# A phenylalanine in a loop: reading one protein surface

## The site and the starting nanobody

What should a binder do with a phenylalanine that sits in a loop, beside a lysine, with more greasy side chains close by? That is the puzzle posed by this target, a CoA-binding domain-containing protein from Elusimicrobiaceae. The sequence shown may be one domain of it.

Target sequence: MYENKTIAVFGVSADPSKYGYKIFKTLLDKGFRVFGINPKGGQVAGQTVFKELAFLPVKPDVAIMVIPPAALEGAVRQCAAAGVKEIWFQPGAQSAQAHEQAVNAGMEAVDSCFMADNGLW

The phenylalanine is F50 and the lysine is K51. Around them lie F35, F55, P57 and V58, with R33 and a polar stretch, Q43 to T48, nearby.

The binder is a nanobody, numbered sequentially along the chain shown.

Starting nanobody: QVQLVESGGGLVQAGGSLRLSCTASGYTVSSYLNAWYRQAPGKERELVAAILPDGRTDYADSVKGRFTISRDNTKNTVSLQMDSLKPEDTAVYYCNAYDYPGGGVRGRNFWGQGTQVTVSS

Predicted starting complex, target first:
């Protein structure tokens, strides 16, 4: 169960039509400890979001990737440095290279929708 | 209860300086993330500068090298030194405090009333 986990969502957008917003907002509404990551920081869904994992007050256990495949290498590197144990690459945010990078860094890597696979929608 | 009161705004010519101050009550400024946001007419409120509980700082690209955020734990204040001001810096500036999410508890933002900064050419 993820109820006691700290979750970081990469690619959190202020646009309510985007998957990053929907995932972030739904996790918030369900009472999860979730942080949003995007390059600008600022405010999304009434929460402060951060430019990178290094700015979080706690180490995340789980990361959810909702970013372009070209950005995945850097994000996986951040997750490894932060001690993330489990990483989920959302549809449209996947690459074989990023998956292999995560596994090689000792993370459990999942190429699937976190929300659907965990019945959170 | 958490209250934030801004002061130090005003009219200044381009190239000038202002120092904004935010007096906090109901929490210790080193316990939350503290930030300055600004909102120009017709624009969205944007992050200007942040200071984390551990003292690390972050700035919007448009103000790097010109603005400095700091805090004084003795006076329970957060300040924004604004140097080399430009007409584009004209906005209402808001002090912000963010109480990080906990287990089952959503993060909470608190806002001041705002102070006007006007930079004339």
């Amino acid at each position: 169960m993820y109820e006691n986990k700290t979750i970081a969502v990469f690619g959190v957008s202020a646009d309510p039509s985007k998957y990053g917003y929907k995932i972030f907002k739904t996790l918030l509404d369900k009472g999860f400890r979730v942080f949003g990551i995007n390059p600008k920081g600022g405010q999304v869904a009434g929460q402060t979001v951060f430019k990178e994992l290094a700015f979080l007050p706690v180490k995340p256990d789980v990361a959810i990737m909702v970013i372009p495949p070209a950005a995945l290498e850097g994000a996986v590197r951040q997750c490894a440095a932060a001690g993330v144990k489990e990483i989920w690459f959302q549809p449209g945010a996947q690459s074989a290279q990023a998956h292999e990078q995560a596994v090689n860094a000792g993370m459990e890597a999942v190429d699937s929708c976190f929300m659907a696979d965990n019945g959170l929608w | 209860q958490v209250q934030l009161v801004e002061s130090g705004g005003g009219l200044v010519q381009a190239g000038g300086s202002l120092r904004l101050s935010c007096t906090a009550s109901g929490y210790t400024v080193s316990s939350y993330l503290n930030a300055w946001y600004r909102q120009a007419p017709g624009k969205e409120r944007e992050l200007v500068a942040a200071i984390l509980p551990d003292g690390r700082t972050d700035y919007a690209d448009s103000v790097k090298g010109r603005f400095t955020i700091s805090r004084d734990n003795t006076k329970n204040t957060v300040s924004l030194q604004m140097d080399s001001l430009k007409p584009e810096d004209t906005a209402v500036y808001y002090c912000n405090a963010y109480d990080y999410p906990g287990g089952g508890v959503r993060g909470r933002n608190f806002w001041g009333q705002g102070t006007q900064v006007t930079v004339s050419s």

In the starting model, binder L33 and Y100 pack against F50, L52 and R56 against F55, and D58 pairs its charge with K51. R106 and N109 hydrogen-bond further along.

Every structure and every verdict here is computed; nobody has measured binding. A mutant predicted to improve becomes the best design so far, and any other is set aside.

## The CDR3 loop and its neighbour in CDR2

Consider D58S in CDR2 with Y100F and G104A in CDR3. D58 forms a salt bridge with K51 and touches F55, Y100 packs on F50 and P57, and G104 only grazes G31. Does this triple mutant gain or lose affinity for the target compared with the starting design?

Result: It is predicted to gain affinity, and becomes the best design so far. S58 keeps F55 but gives up the salt bridge. F100 now packs on R33, F35, P57 and V58, and A104 makes a backbone hydrogen bond to R33. Phenylalanine, less polar than tyrosine, probably suits this greasy patch, though no mutation is tested alone.

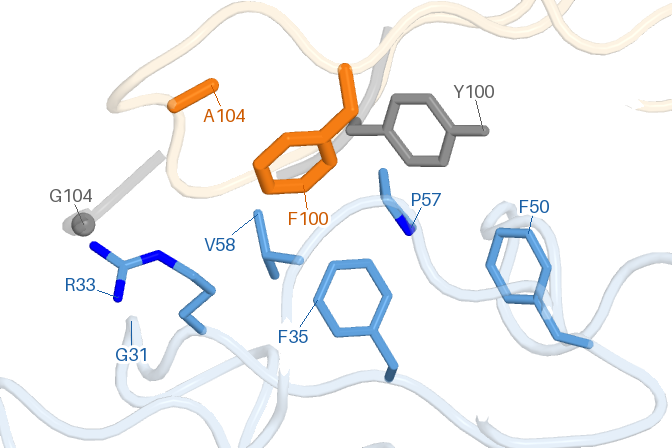
Close-up of Y100F and G104A, old side chains gray and new ones orange, with target residues including R33, F35 and P57 in blue. Each close-up shows one of several predicted models, with close polar atoms joined by dashes; the description keeps to bonds found in a majority of the models.

Now take F100I and A104Q, which replace the two CDR3 residues just described. Do they bring about stronger binding than that of the best design so far?

Result: No, binding is predicted to weaken. I100 holds F35, F50 and P57 but loses R33 and V58, while Q104 finds no steady partner and the hydrogen bond to R33 disappears. R106 regains a salt bridge with D29, evidently not enough. Isoleucine's lack of an aromatic ring may matter, but the two mutations are not separated.

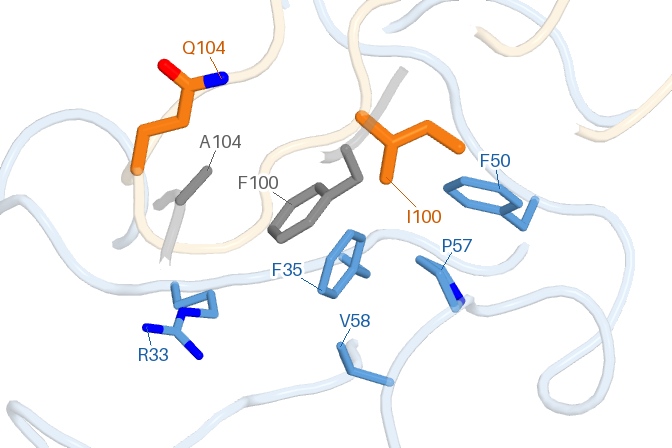
Close-up of F100I and A104Q, with target residues R33, F35, F50, P57 and V58.

## CDR2 and CDR3 working together

L52Q and Y59H fall in CDR2, Y98W in CDR3. L52 packs on F55, Y59 makes a backbone hydrogen bond to K51, and Y98 packs on T48 and F50. Would you expect this mutant to destabilise the complex?

Result: Yes, the complex is likely destabilised, and by a wide margin. The model no longer settles on a trustworthy placement, so there are no new contacts to read. Polar glutamine is probably a poor partner for F55, but the blame cannot be divided.

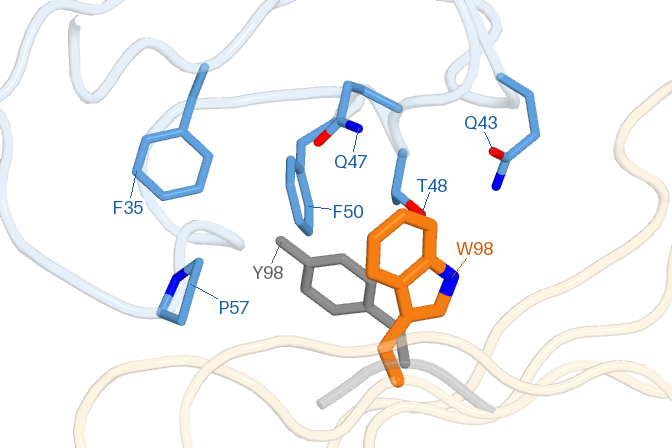
Close-up of Y98W, laid onto the earlier design's pose, with target residues including Q47, T48 and F50.

Next come S58G in CDR2 and R106A and N109K in CDR3. S58 packs on F55, R106 reaches the backbone of L28 with a side-chain hydrogen bond, and N109 hydrogen-bonds to Q43 and T48. Is the combination likely to be harmful to binding?

Result: Yes, likely very harmful; again no reliable pose emerges. Alanine cannot make the side-chain hydrogen bond that R106 made, which may be part of the loss, but three mutations arrive together.

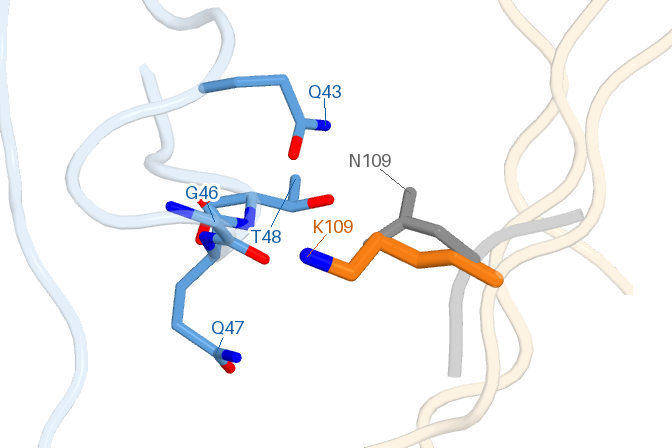
Close-up of N109K, laid onto the earlier design's pose, with target residues Q43, G46, Q47 and T48.

What of R56L in CDR2 and F100V in CDR3? R56 packs on F55 and its side chain hydrogen-bonds to the backbone of A54; F100 covers R33, F35, P57 and V58. Does the mutant gain or lose affinity?

Result: It is predicted to lose a great deal of affinity, with no dependable docking. Leucine cannot replace arginine's hydrogen bond, and that may contribute. F100V could be equally responsible.

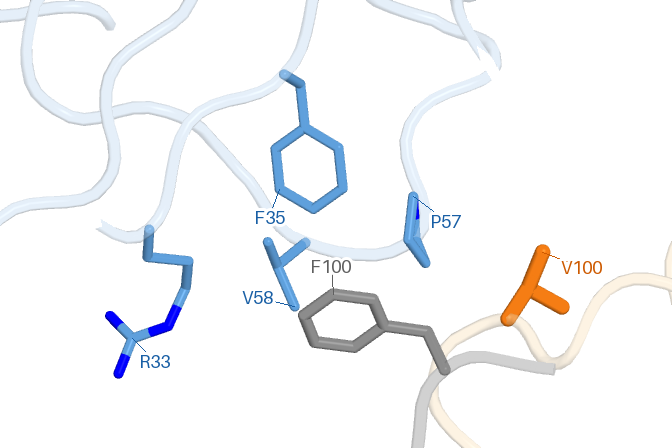
Close-up of F100V, laid onto the earlier design's pose, with target residues R33, F35, P57 and V58.

## CDR1 against F50, and the loops around it

A single mutation now: L33M, in CDR1, where L33 packs on F50. Does it bring about stronger binding than that of the best design so far?

Result: Yes, stronger binding is predicted, and M33 is carried forward. M33 packs on F50 just as L33 did. The contacts therefore do not explain the gain, although the mutation itself is cleanly isolated.

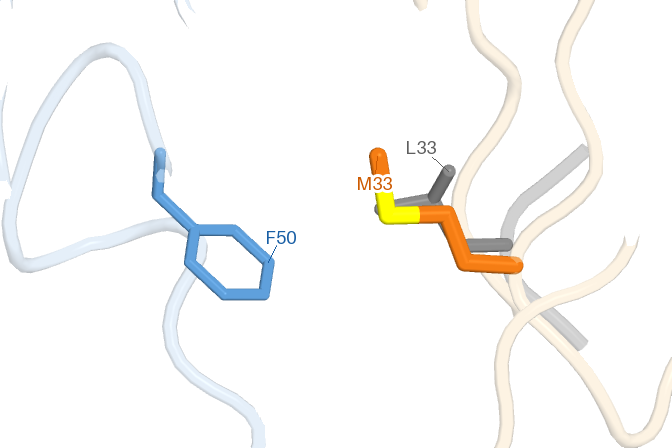
Close-up of L33M beside target residue F50.

Try R56F in CDR2 with F100M and R106Y in CDR3. R56 holds the A54 backbone and F55, F100 spans R33 to V58, and R106 holds L28. Would you expect this to destabilise the complex?

Result: Yes, the complex is likely destabilised, severely, and no convincing pose remains. Phenylalanine at 56 might still like F55, but it cannot make the side-chain hydrogen bond to A54. That is one plausible cause among three mutations.

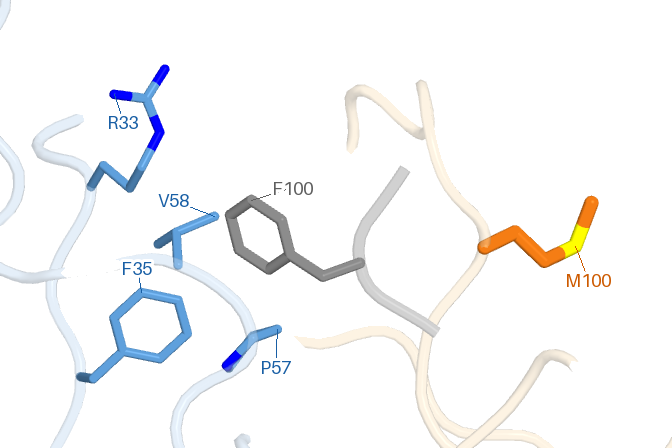
Close-up of F100M, laid onto the earlier design's pose, with target residues R33, F35, P57 and V58.

L52M in CDR2 and F100H in CDR3 are gentler in size. L52 packs on F55, and F100 on R33, F35, P57 and V58. Is this mutant likely to be harmful to binding?

Result: Yes, likely harmful. M52 keeps F55, but H100 keeps only R33 and F35, and A104 loses its backbone hydrogen bond to R33. Y98 and R106 gain polar contacts with Q47 and D29. Histidine is more polar than phenylalanine, which may explain the lost packing on P57 and V58.

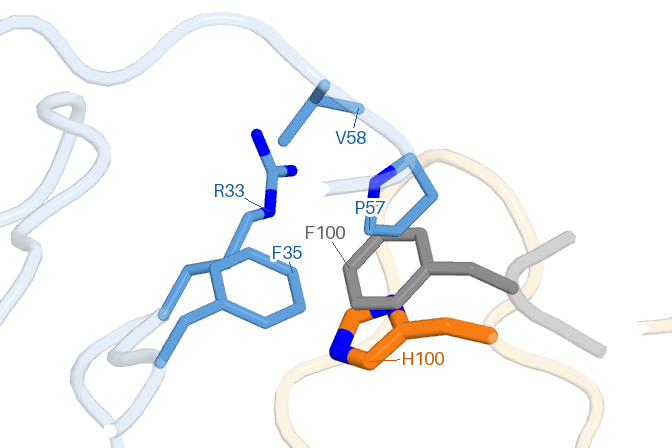
Close-up of F100H, with target residues R33, F35, P57 and V58.

Here M33L returns CDR1 to its earlier leucine, and A104R changes CDR3. M33 packs on F50; A104 hydrogen-bonds to R33 through its backbone. Does the mutant gain or lose affinity?

Result: It is predicted to lose affinity heavily. L33 still packs on F50. R104 finds the backbone of K30 and packs on G31, yet F100 lets go of R33, F35 and V58. Adding positive charge near K30 and R33 is probably unhelpful, though M33L may share the blame.

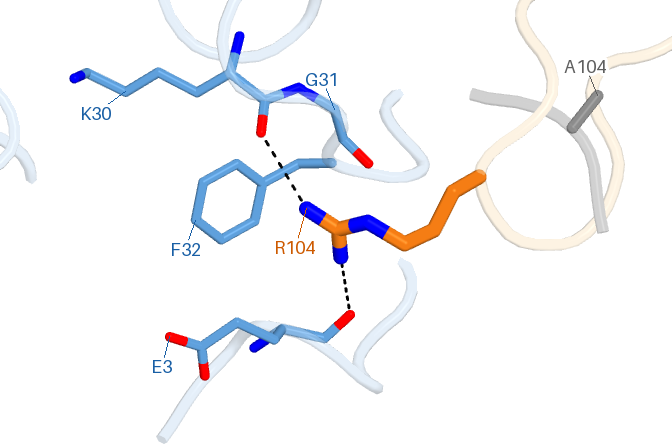
Close-up of A104R, the old binder laid onto the new pose, with target residues E3, K30, G31 and F32.

## The tip of CDR3 near R33

G102P and V105T both lie in CDR3. G102 has no steady contact with the target, and V105 merely brushes G31, F32 and R33. Do they bring about stronger binding than that of the best design so far?

Result: Yes, stronger binding is predicted, and both are carried forward. P102 still has no steady contact, T105 packs on R33, and the side chain of R106 adds a hydrogen bond to the backbone of F32. Proline may help by stiffening the loop, but neither mutation is tested alone.

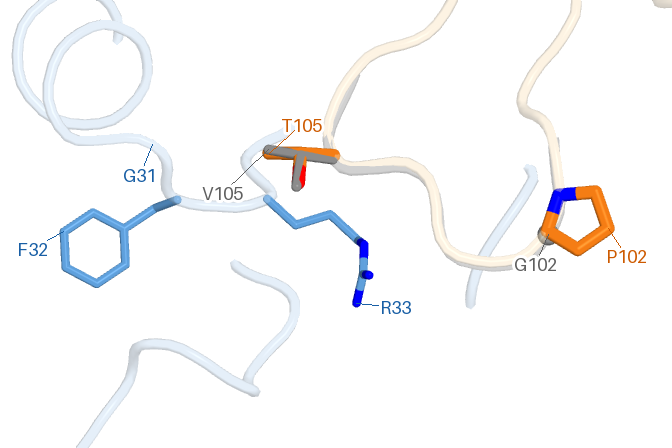
Close-up of V105T and G102P, with target residues G31, F32 and R33.

R56M and Y59Q in CDR2 join G103D in CDR3. R56 holds A54 and F55, Y59 makes its backbone hydrogen bond to K51, and G103 skims R33. Would you expect the mutant to destabilise the complex?

Result: Yes, the complex is likely destabilised, strongly. M56 keeps F55 but loses the A54 hydrogen bond, and Q59 hardly meets K51. D103 comes no closer to R33 than glycine did, despite its opposite charge. Methionine's inability to replace arginine's hydrogen bond may matter, alongside the other changes.

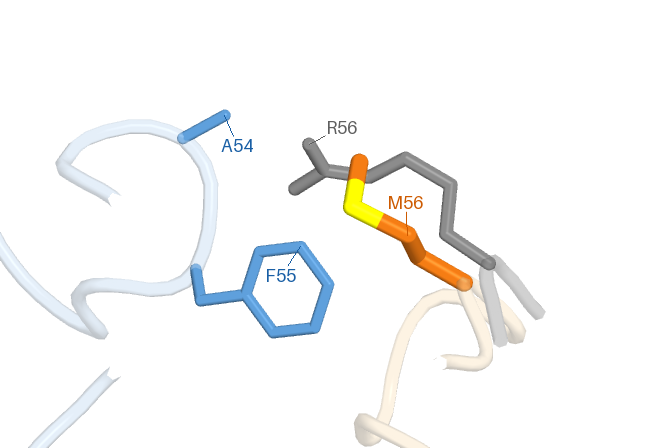
Close-up of R56M, with target residues A54 and F55.

What does G103S do by itself, at that same light contact with R33 in CDR3? Is it likely to be harmful to binding?

Result: Yes, likely harmful. S103 touches R33 as lightly as before. P102 and G107 gain backbone hydrogen bonds, to R33 and Q47, while R106 loses the one to F32. The contacts give no clear explanation; perhaps any side chain here costs the loop some of glycine's freedom.

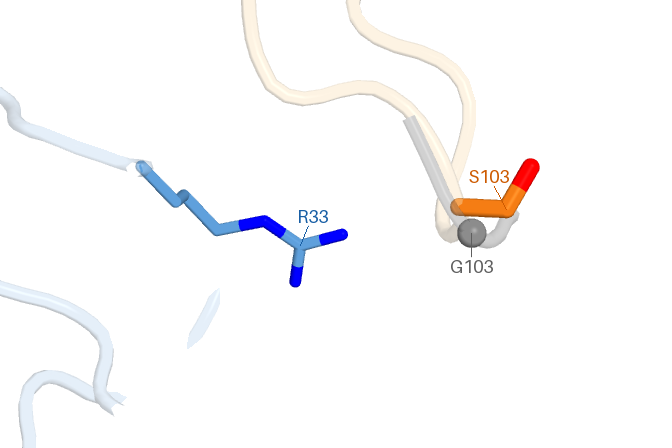
Close-up of G103S beside target residue R33.

T57F in CDR2 is combined with Y98Q and G103Q in CDR3. T57 lightly meets F55, Y98 packs on T48 and F50, and G103 skims R33. Does affinity rise or fall?

Result: It is predicted to fall sharply, with no placement to trust. Glutamine lacks the aromatic ring that Y98 sets against F50, a likely but unproven contributor.

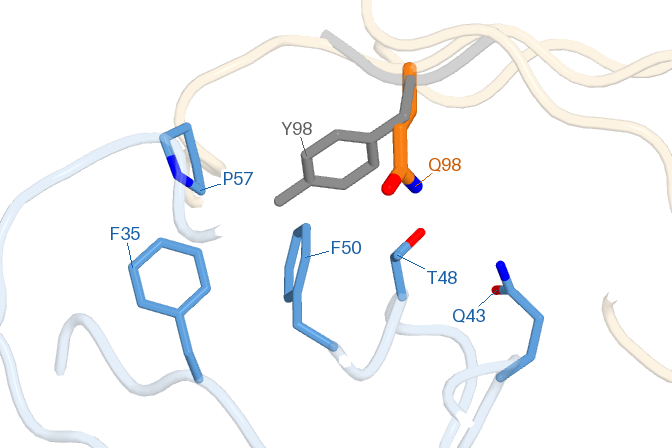
Close-up of Y98Q, laid onto the earlier design's pose, with target residues including Q43, T48 and F50.

## From the F55 side to the Q43–T48 stretch

L52R and Y59I change CDR2, and F100L changes CDR3. L52 packs on F55, Y59 makes its backbone hydrogen bond to K51, and F100 packs on R33, F35, P57 and V58. Does stronger binding result?

Result: No, binding is predicted to weaken greatly, and the pose is lost. A charged arginine probably fits poorly where leucine met F55, but the mutations are not separated.

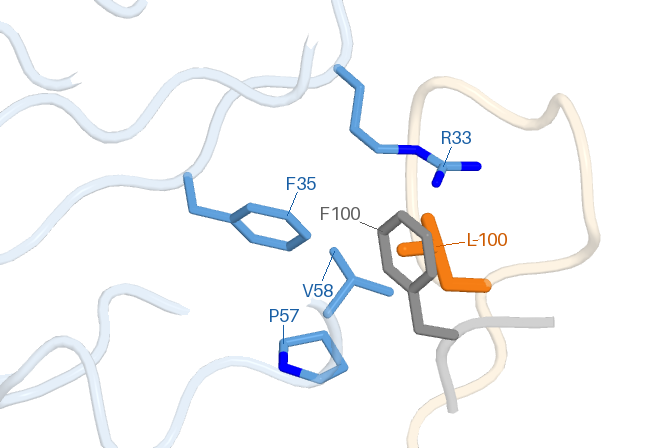
Close-up of F100L, with target residues R33, F35, P57 and V58.

A104P stands alone in CDR3, where A104 makes its backbone hydrogen bond to R33. Would you expect it to destabilise the complex?

Result: Yes, the complex is likely destabilised, by a large margin. P104 hardly meets R33 and the hydrogen bond is gone. F100 also loses V58, T105 trades R33 for G31, and R106 loses L28. Proline's rigid ring probably disturbs the loop here.

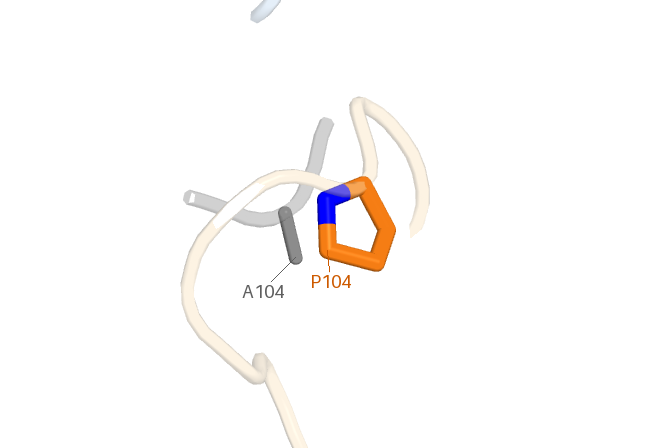
Close-up of A104P, with no target residue close enough to be drawn.

G107W is also a lone CDR3 mutation. G107 sits lightly against Q47. Is tryptophan likely to be harmful to binding?

Result: Yes, likely very harmful, with no credible pose. Tryptophan is the bulkiest side chain and glycine has none, so crowding is the natural inference.

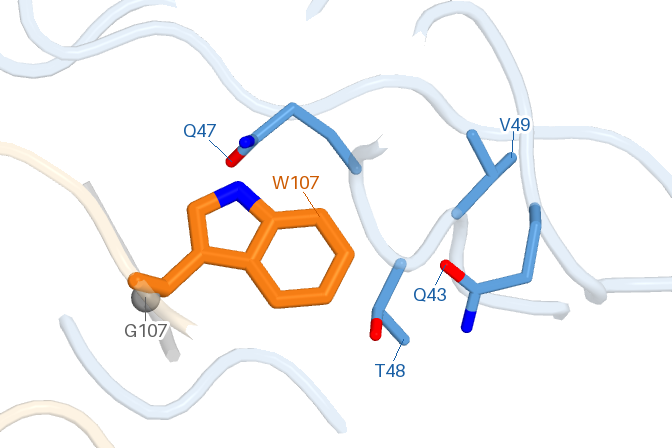
Close-up of G107W, laid onto the earlier design's pose, with target residues Q43, Q47, T48 and V49.

S58L in CDR2 meets Y98L and N109S in CDR3. S58 packs on F55, Y98 on T48 and F50, and N109 hydrogen-bonds to Q43 and T48. Does the mutant gain or lose affinity?

Result: It is predicted to lose affinity by a wide margin, and no firm pose survives. Serine is shorter than asparagine and may not reach both N109 partners, but any of the three could be at fault.

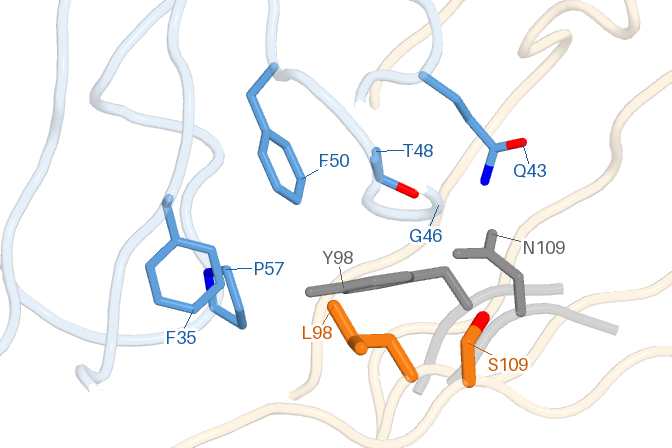
Close-up of Y98L and N109S, with target residues including Q43, T48 and F50.

Finally, R106Q, G107L and N109L all change CDR3. R106 hydrogen-bonds to the backbones of L28 and F32, G107 grazes Q47, and N109 holds Q43 and T48. Does stronger binding result?

Result: No, binding is predicted to weaken drastically, again without a reliable pose. Leucine at 109 cannot make asparagine's side-chain hydrogen bonds, a probable share of a loss that three mutations produce together.

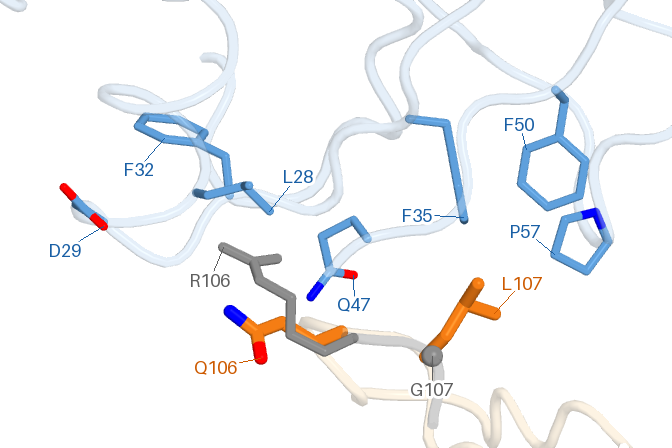
Close-up of R106Q and G107L, with target residues including L28, F32 and Q47.

## The finished complex

The overall best is the design carrying L33M, D58S, Y100F, G102P, G104A and V105T. It is predicted to bind far more strongly than the starting nanobody.

Final sequence: QVQLVESGGGLVQAGGSLRLSCTASGYTVSSYMNAWYRQAPGKERELVAAILPDGRTSYADSVKGRFTISRDNTKNTVSLQMDSLKPEDTAVYYCNAYDFPPGATRGRNFWGQGTQVTVSS

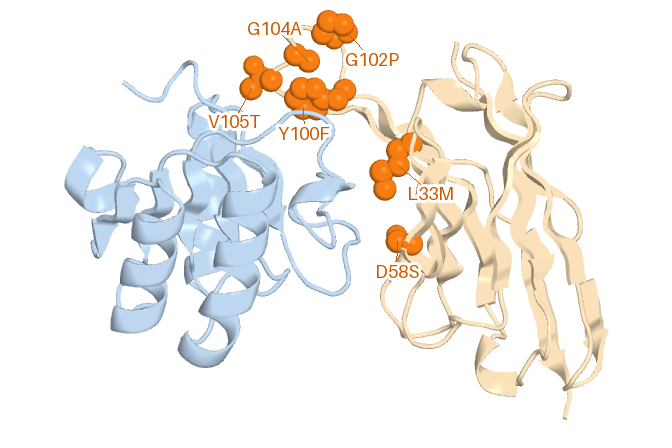
The whole final complex, target pale blue and binder pale orange, with the side chains that differ from the start as orange spheres.

## What this target wants from a binder

The predictions favor a greasy centre. At 33, methionine beats leucine in a direct test against F50. At 100, phenylalanine covers R33, F35, P57 and V58; isoleucine, valine, methionine, histidine and leucine all appear in weaker mutants, though always with company. Leucine at 52 and tyrosine at 98 also look worth keeping, on similarly shared evidence.

Around that centre, the predictions favor side chains that can hydrogen-bond: arginine at 56 for A54, arginine at 106 for L28 and F32, and asparagine at 109 for Q43 and T48. Every replacement tried there accompanies a large predicted loss, but never alone. At 58, serine arrives with an improvement even though the salt bridge to K51 goes, so that charge pair seems dispensable.

The CDR3 backbone needs the most care. Alanine suits 104, where proline alone is strongly disfavored. Glycine suits 103, where serine alone does harm, and 107, where tryptophan alone does far more. Proline at 102 and threonine at 105 help as a pair. So avoid bulk at 107, proline at 104, and the loss of hydrogen-bonding side chains at the rim.